# Fitting a nanobody to a Sporosarcina protein

A phenylalanine in a loop of the target lies among several side chains from a nanobody's CDR3, its third complementarity-determining region, and pairs with that loop through its backbone. The target is the DnaJ homologue subfamily C member 28 conserved domain-containing protein from Sporosarcina, possibly represented here by just one domain.

Target sequence: MENLKGFGKPLPKEYFSGDTFQHFQRIAKDAGYKPHWLKLQHEIFALVQKIDEDSLNEERAELEKRVETVNEKIAEHNKHCPPPMLKGRISLETLDRAKEIWK

Starting nanobody (VHH): DVQLQESGGGSVQAGGSLTLSCTASGLIYSIYLMGWYRQAPGKERELIATILTPRVIDYKDSVQGRFIITRDNTGDNTKSTVTLQMNRLKPEDTAVYYCNTANLDTMLMTWGQGTRVTVSS

Structure prediction before any mutation:
């Protein structure tokens, strides 16, 4: 026999992902809201694209310095982002994959 | 830590109304989306309504026009009270209803204990 008022145990805390993440992103967009870690993601993506665009016109040593600057910003992103949004460092050998991951 | 207190469940005949209430406390300086989920026996938990501001509200199609979510925050934004006015209730609305917060900065969700709603024919 069920209780007149239903009580269950509190559900565990959890990070939202999948369909819930997409739904809440739409709500945030409608409200004009952009979290700090998402701003950093956009900045990192733009920098990766620029390094890729410049790769034929700069020496490798200079491109590697720019990659290291991006990796410092990735470390900052990872300090602020939710755990599901953690992303790895980049290298000149992985720029195509980096453009997909950081998009 | 965010804490949620729910109330307002119970039994009602089809066509009736119930109001669920949820008070969230321990809110920090962050953006919280408040919402209601429900879970019927043998089914997955489903999102039925969310509210960020009085102008940013979303409903699942099956409750649109029958359910009304509202939200009122304290002036210091450490507490939020969310209500769900459920009108024209149907037997299909029978479920355990869960209040939920989603922190849009951290993606962390916190859940209430649930309150049972039973709608009889």
């Amino acid at each position: 026999m069920e209780n007149l008022k239903g009580f269950g145990k509190p559900l565990p805390k959890e990070y939202f992902s999948g369909d819930t993440f997409q739904h809440f992103q739409r709500i945030a967009k409608d409200a004009g809201y952009k979290p700090h870690w998402l701003k950093l993601q956009h900045e990192i993506f733009a920098l990766v694209q620029k390094i890729d665009e410049d790769s034929l016109n700069e020496e490798r040593a200079e491109l590697e310095k720019r990659v290291e600057t991006v990796n410092e910003k990735i470390a900052e992103h990872n300090k602020h982002c939710p755990p599901p949004m953690l992303k790895g460092r980049i290298s000149l050998e992985t720029l195509d994959r980096a453009k997909e991951i950081w998009k | 830590d965010v804490q949620l207190q729910e109330s307002g469940g119970g039994s009602v005949q089809a066509g009736g109304s119930l109001t669920l209430s949820c008070t969230a406390s321990g809110l920090i300086y962050s953006i919280y989306l408040m919402g209601w989920y429900r879970q019927a026996p043998g089914k997955e938990r489903e999102l039925i309504a969310t509210i960020l501001t009085p102008r940013v509200i979303d409903y699942k199609d099956s409750v649109q026009g029958r359910f009304i979510i509202t939200r009122d925050n304290t002036g210091d934004n450490t507490k939020s009270t969310v209500t769900l006015q459920m009108n024209r209730l149907k037997p299909e609305d029978t479920a355990v209803y869960y209040c939920n917060t989603a922190n849009l900065d951290t993606m962390l969700m916190t859940w209430g204990q649930g309150t049972r709603v039973t709608v009889s024919s």

Residues are numbered sequentially along each chain, without an antibody scheme. The phenylalanine is target Phe16, and nearby the target presents a helical face bearing Phe24, Ile27, Ala28 and Ala31, followed by Tyr33. All structures and outcomes here are computed and would need confirming by experiment. Each round makes one or more substitutions in the incumbent, the best binder design so far.

## Round 1: Thr50→Met + Asp105→Met

Computed against the incumbent, Thr50→Met + Asp105→Met is negative for binding. In the starting design, Thr50 of CDR2 rests against target Ile27. Asp105 of CDR3 hydrogen-bonds to target Tyr33 and, through its backbone, to target Trp37.

Methionine is longer than either residue and a poor hydrogen-bonding partner, so crowding or a lost polar contact could be responsible. The variant cannot be placed reliably on the target, and the two effects cannot be separated. Neither substitution is kept.

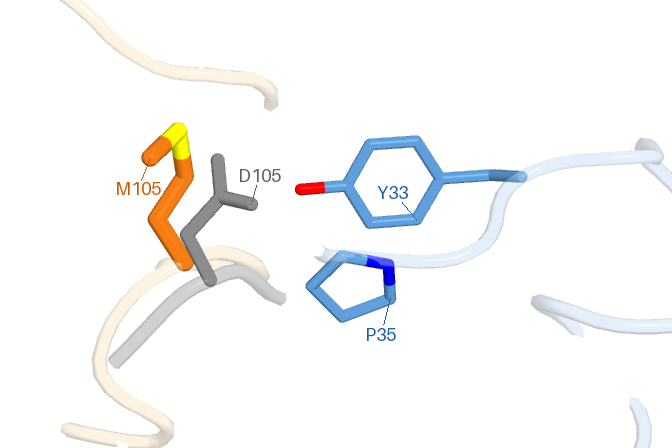
Asp105→Met near target Tyr33 and Pro35, with the old side chain in gray, the new one in orange and target residues in blue. Dashes in these pictures mark polar contacts in a single prediction; a bond that most other predictions lack is treated as absent in the text.

## Round 2: Leu52→Pro + Asp105→Asn

For Leu52→Pro + Asp105→Asn, predicted binding goes down. Leu52 of CDR2 lies against target Ile27, and proline would shorten its reach while constraining the backbone. Asparagine preserves the shape of binder Asp105 but removes the charge facing target Tyr33. With the variant's position uncertain, either change could be at fault, and both are dropped.

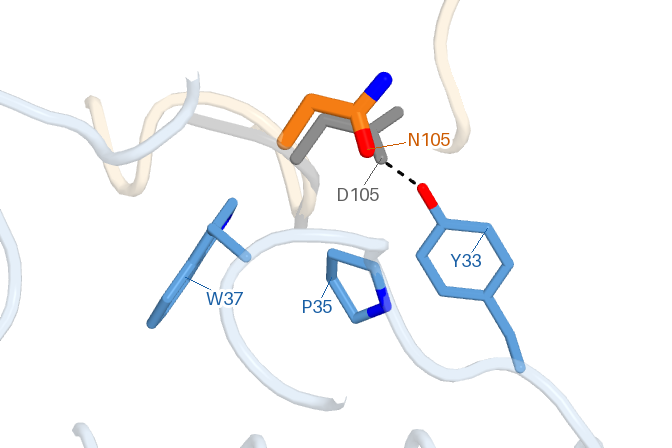
Asp105→Asn beside target Tyr33, Pro35 and Trp37.

## Round 3: Asp105→Gly

All told, the Asp105→Gly variant is predicted to bind the target more weakly. This time the position is tested alone. No dependable arrangement emerges, but glycine has no side chain to offer target Tyr33 and may make CDR3 more flexible. The result suggests that the aspartate matters, which is consistent with both earlier rounds. It stays.

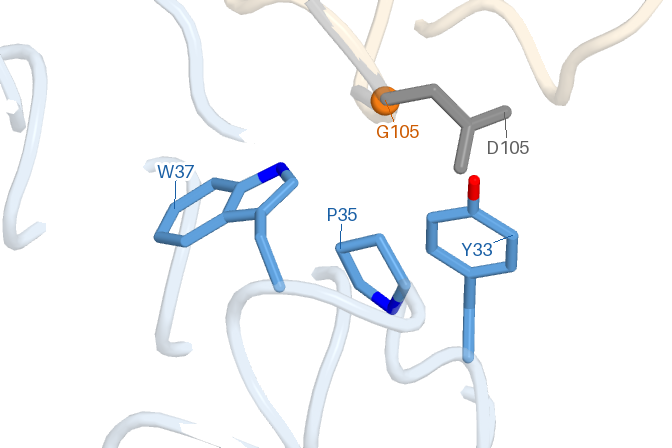
Asp105→Gly with target Tyr33, Pro35 and Trp37.

## Round 4: Met109→Glu

The binder is altered by Met109→Glu, and its modelled grip on the target loosens. Met109 of CDR3 makes a backbone-to-backbone hydrogen bond with target Glu14 and nestles against that residue and target Phe16. The new contacts are unresolved, but a carboxylate would plausibly be unwelcome between another acid and a nonpolar ring. The incumbent stands.

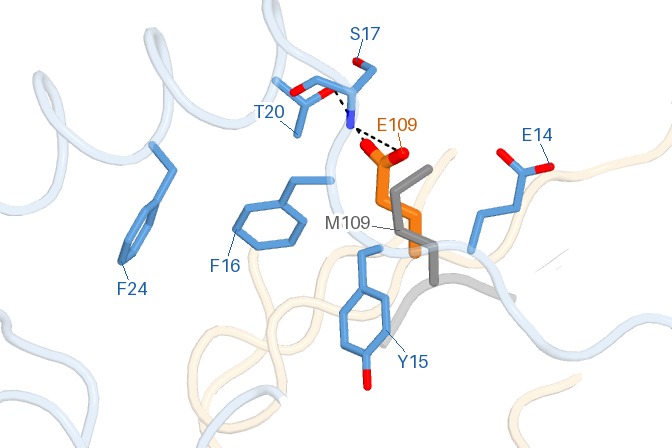
Met109→Glu among target residues including Glu14, Phe16 and Phe24.

## Round 5: Asn103→His

With Asn103→His, the binder's predicted affinity for the target falls. Asn103 of CDR3 only grazes target Phe16, and the histidine variant has no trustworthy placement. The contacts do not explain this loss. Asparagine is retained.

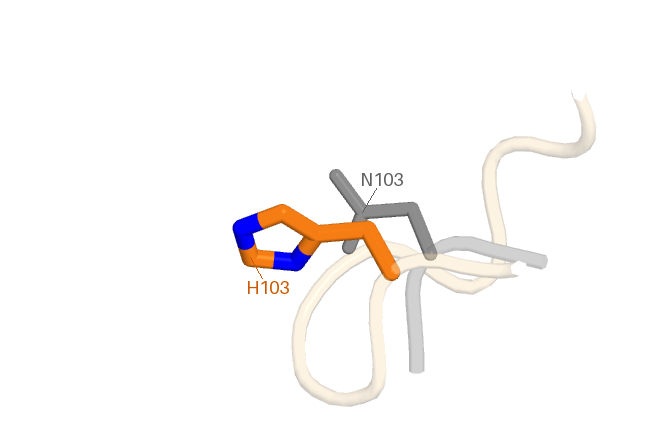
Asn103→His, with no target residue close enough to be drawn.

## Round 6: Leu104→Phe

Set against the incumbent, Leu104→Phe is computed to be negative for binding. Leu104 of CDR3 touches the rings of target Phe16 and Tyr33. Aromatic neighbours do not guarantee room for another ring, and the larger, flatter phenylalanine may fit this space poorly, although its position is not established. Leucine remains.

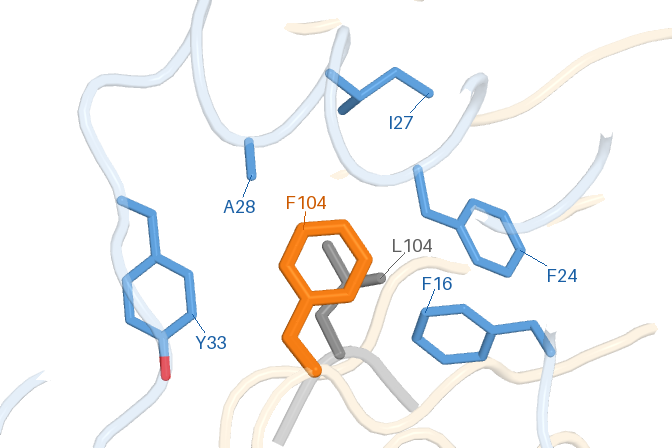
Leu104→Phe among target Phe16, Phe24, Ile27, Ala28 and Tyr33.

## Round 7: Met109→Gln

For Met109→Gln, computed binding goes down. Glutamine is uncharged, so repulsion from target Glu14 cannot account for both losses at this position. Neither variant gives a reliable structure, but both replace a nonpolar tip with a polar one. The simplest inference is that the surface beside target Phe16 prefers a hydrophobic partner. Methionine is kept.

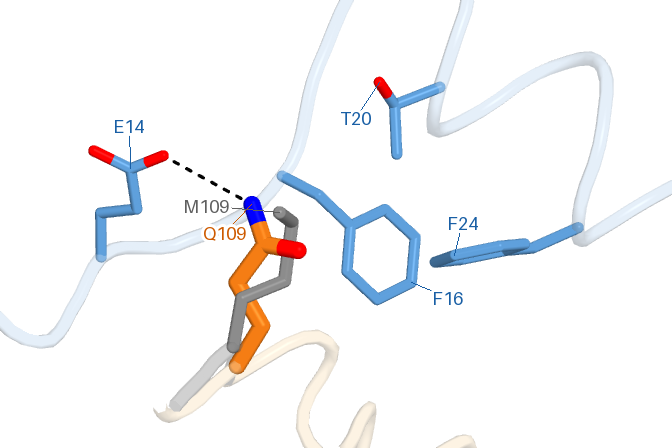
Met109→Gln with target Glu14, Phe16, Thr20 and Phe24.

## Round 8: Leu33→Phe

All told, the Leu33→Phe variant is expected to bind more weakly. Leu33 of CDR1 meets Phe24 and Ile27 on the target helix. Those side chains are already bulky and may leave too little space for a ring, though the model is too uncertain to show a clash. The starting design is still the incumbent.

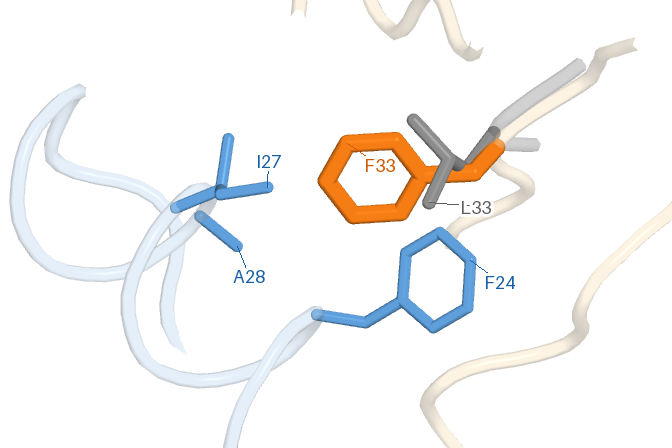
Leu33→Phe beside target Phe24, Ile27 and Ala28.

## Round 9: Val56→Phe

The binder is altered by Val56→Phe, and its predicted grip tightens. Val56 of CDR2 scarcely reaches target Ile27 and Ala31, whereas phenylalanine settles against target Asp30 and Ala31. The small alanine leaves an open patch on the helix, and the ring probably covers surface that valine is too short to use. This variant becomes the incumbent.

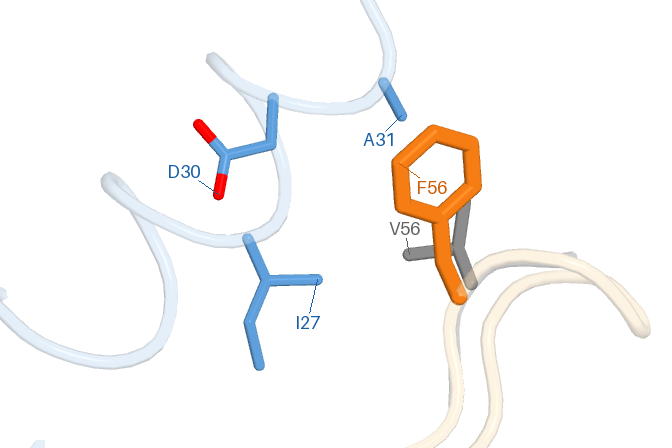
Val56→Phe with target Ile27, Asp30 and Ala31.

## Round 10: Phe56→Met

With Phe56→Met, modelled affinity falls. The ring lying against target Asp30 and Ala31 gives way to a flexible chain whose contacts cannot be assigned with confidence. Since both valine and methionine fare worse than phenylalanine, hydrophobicity alone seems insufficient, and a broad, rigid face may be what counts. The binder keeps Phe56.

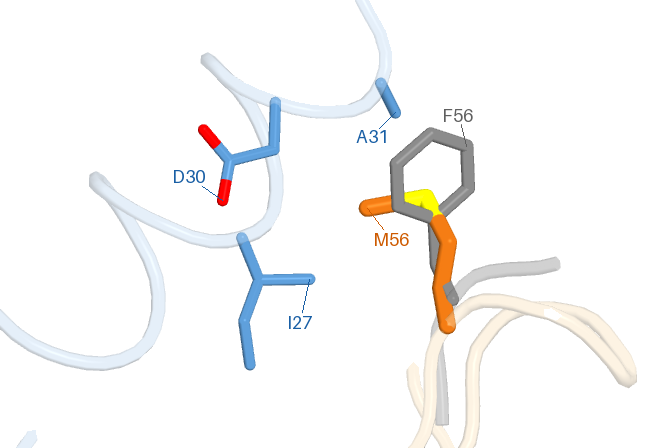
Phe56→Met with target Ile27, Asp30 and Ala31.

## Round 11: Leu52→Phe

Computed against the incumbent, Leu52→Phe is positive for binding. Leucine touches target Ile27, while phenylalanine instead reaches target Ala28, Ala31 and Tyr33. Some contacts seen in the starting design also return: binder Thr50 with target Ile27, binder Asp58 with target His23, and binder Leu104 with target Tyr33.

Once again a CDR2 ring appears to suit the space above the target's alanines, and it may also help neighbouring residues settle. Phe52 is carried forward with Phe56.

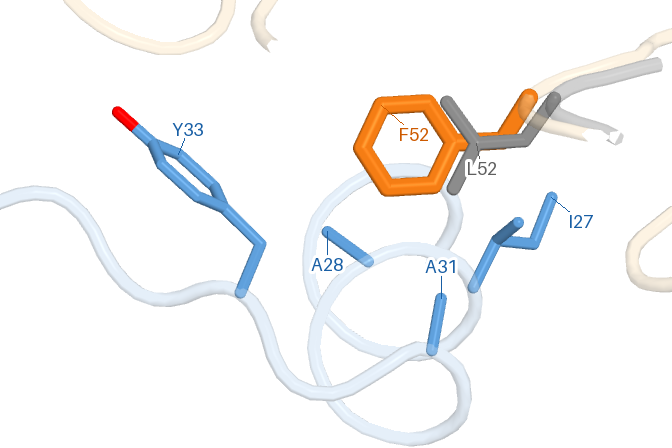
Leu52→Phe among target Ile27, Ala28, Ala31 and Tyr33.

## Round 12: Phe56→Ala + Leu104→Ala

For Phe56→Ala + Leu104→Ala, predicted binding goes down sharply. In the incumbent, Phe56 covers target Asp30 and Ala31, and Leu104 now lies against target Ala28 and Tyr33. Cutting both back to methyl groups probably removes packing from CDR2 and CDR3 at once. No reliable complex results, and each substitution's share of the loss is unknown. Both are discarded.

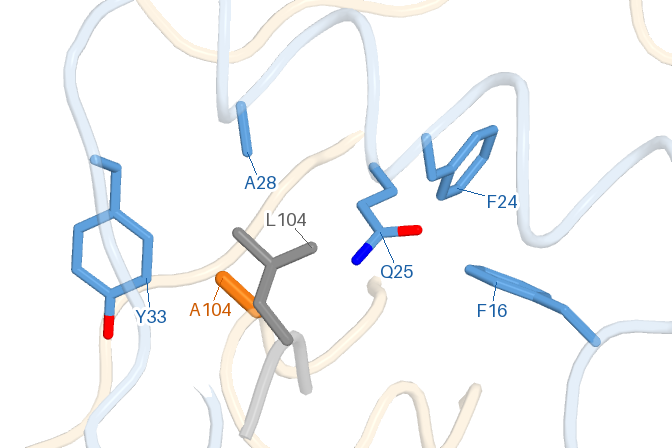
Leu104→Ala among target residues including Phe16, Ala28 and Tyr33.

## Round 13: Met107→Ile + Thr110→Asp

All told, the Met107→Ile + Thr110→Asp variant is predicted to bind more strongly. Met107 of CDR3 occupies a hydrophobic pocket formed by target Phe16, Phe21, Trp37, Pro82 and Met85. Isoleucine keeps those contacts and the backbone hydrogen bond with target Phe16, and also meets target Tyr15 and Pro84.

Further along CDR3, Thr110 merely brushes target Lys13, whereas aspartate rests against it and forms a salt bridge. Binder Gly112 also gains a backbone hydrogen bond with target Leu11. Better pocket filling and charge pairing are both plausible causes, but neither is tested alone. Both substitutions enter the incumbent.

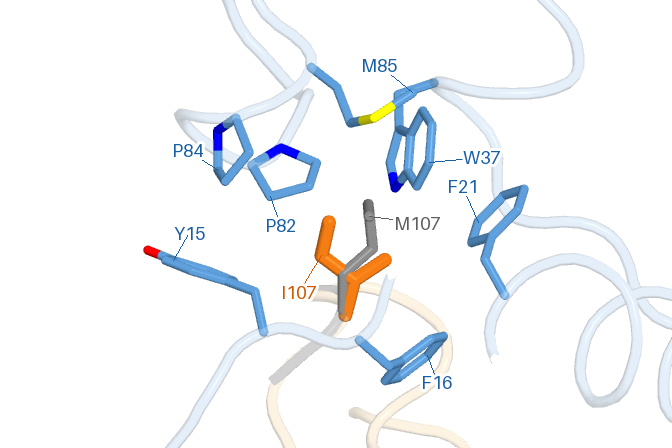
Met107→Ile with target Tyr15, Phe16, Phe21, Trp37, Pro82, Pro84 and Met85.

## Round 14: Phe56→Trp + Leu108→Ile

The binder is altered by Phe56→Trp + Leu108→Ile, and its computed grip loosens greatly. Tryptophan still touches target Asp30 and Ala31, and isoleucine in CDR3 retains leucine's partners, target Lys13 and Tyr15. These unchanged contacts do not explain the loss. An oversized ring or awkward branching next to the backbone could contribute. Neither change is adopted.

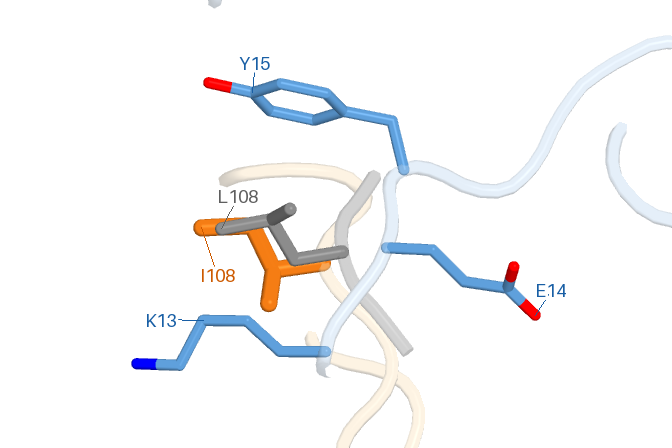
Leu108→Ile beside target Lys13, Glu14 and Tyr15.

## Round 15: Ile28→Thr + Ile31→Pro

With Ile28→Thr + Ile31→Pro, predicted affinity rises. Both positions are in CDR1. Binder residue 28 makes no lasting target contact in either form, and proline at binder position 31 leans on target Tyr33 just as isoleucine does. No new contact accounts for the gain. Proline might steady the loop, or threonine might better suit a position away from the interface. The pair is carried forward together.

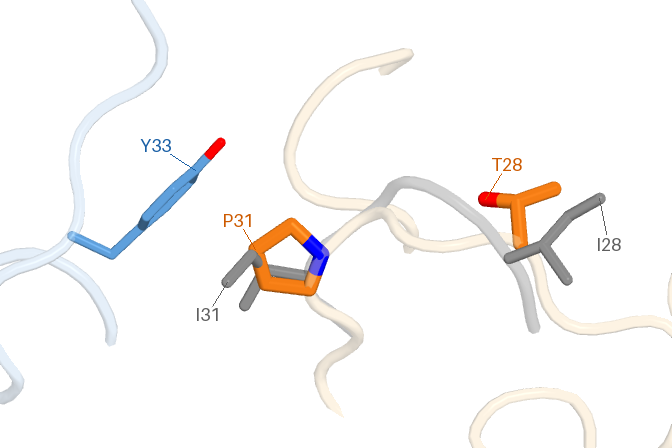
Ile28→Thr + Ile31→Pro, shown with target Tyr33.

## Round 16: Leu33→Gln + Phe56→Tyr

Computed against the incumbent, Leu33→Gln + Phe56→Tyr is strongly negative for binding. Glutamine keeps contact with target Phe24 and Ile27 and adds a hydrogen bond to the backbone of that phenylalanine. Tyrosine remains against target Asp30 and Ala31 and bonds to the aspartate's backbone. Meanwhile binder Leu47 shifts from target Phe24 to target His23, and binder Leu104 loses target Ala28.

Polar groups must shed water to enter an interface, and the new hydrogen bonds may not repay that cost or the disturbed packing. Neither substitution can be blamed individually. The incumbent is unchanged.

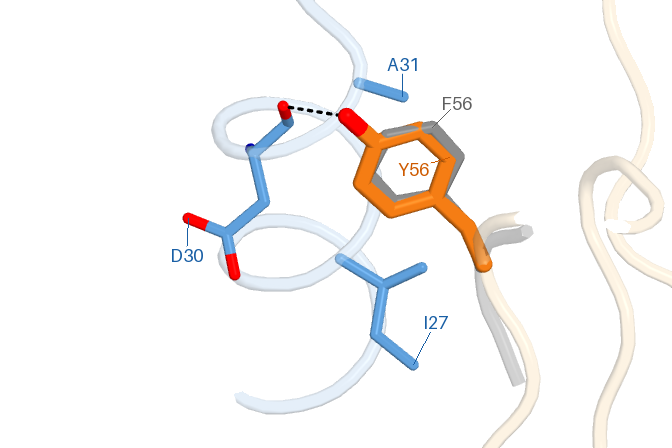
Phe56→Tyr with target Ile27, Asp30 and Ala31.

## The resulting design

The best design is the one from round 15, which is predicted to bind far better than the start. It carries Ile28→Thr + Ile31→Pro + Leu52→Phe + Val56→Phe + Met107→Ile + Thr110→Asp.

Final sequence: DVQLQESGGGSVQAGGSLTLSCTASGLTYSPYLMGWYRQAPGKERELIATIFTPRFIDYKDSVQGRFIITRDNTGDNTKSTVTLQMNRLKPEDTAVYYCNTANLDTILMDWGQGTRVTVSS

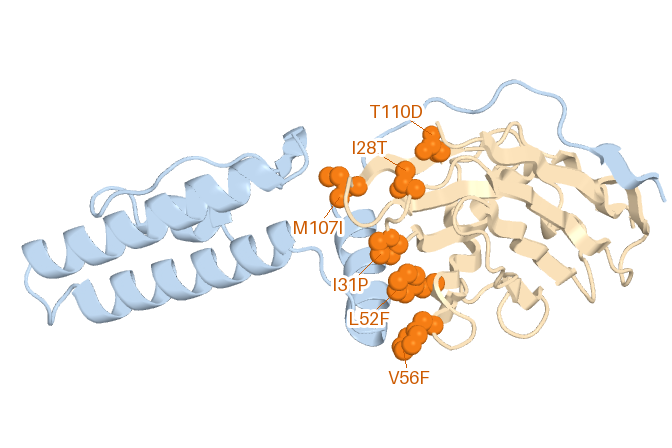
The whole final complex, with the target in pale blue, the binder in pale orange and side chains that differ from the start as orange spheres.

## What this target wants from a binder

Along the target helix, the predictions favor phenylalanines at binder positions 52 and 56, which together cover target Ala28 and Ala31. Each is supported by a single substitution. At binder positions 33 and 104, leucine is preferred to phenylalanine.

Around target Phe16, they favor a CDR3 that pairs with the target's backbone, with hydrophobic side chains at 107 (isoleucine) and 109 (methionine). Acidic residues flank these: binder Asp105 hydrogen-bonds to target Tyr33, and binder Asp110 pairs with target Lys13. Binder Ile107 and Asp110 are supported only as a pair, as are Thr28 and Pro31.

The binder's framework also carries part of the modelled interface, although no round varies it. Its Arg45, Tyr98 and Trp111 gather around target Leu11, and its residues 112 to 116 run alongside the target's N-terminal segment.

The predictions argue against polar replacements for binder Met109, removal of Asp105, histidine at 103 and methionine at 56. Alanine, tryptophan and tyrosine at binder position 56 also call for caution: each accompanies a large predicted loss, though always alongside a second substitution.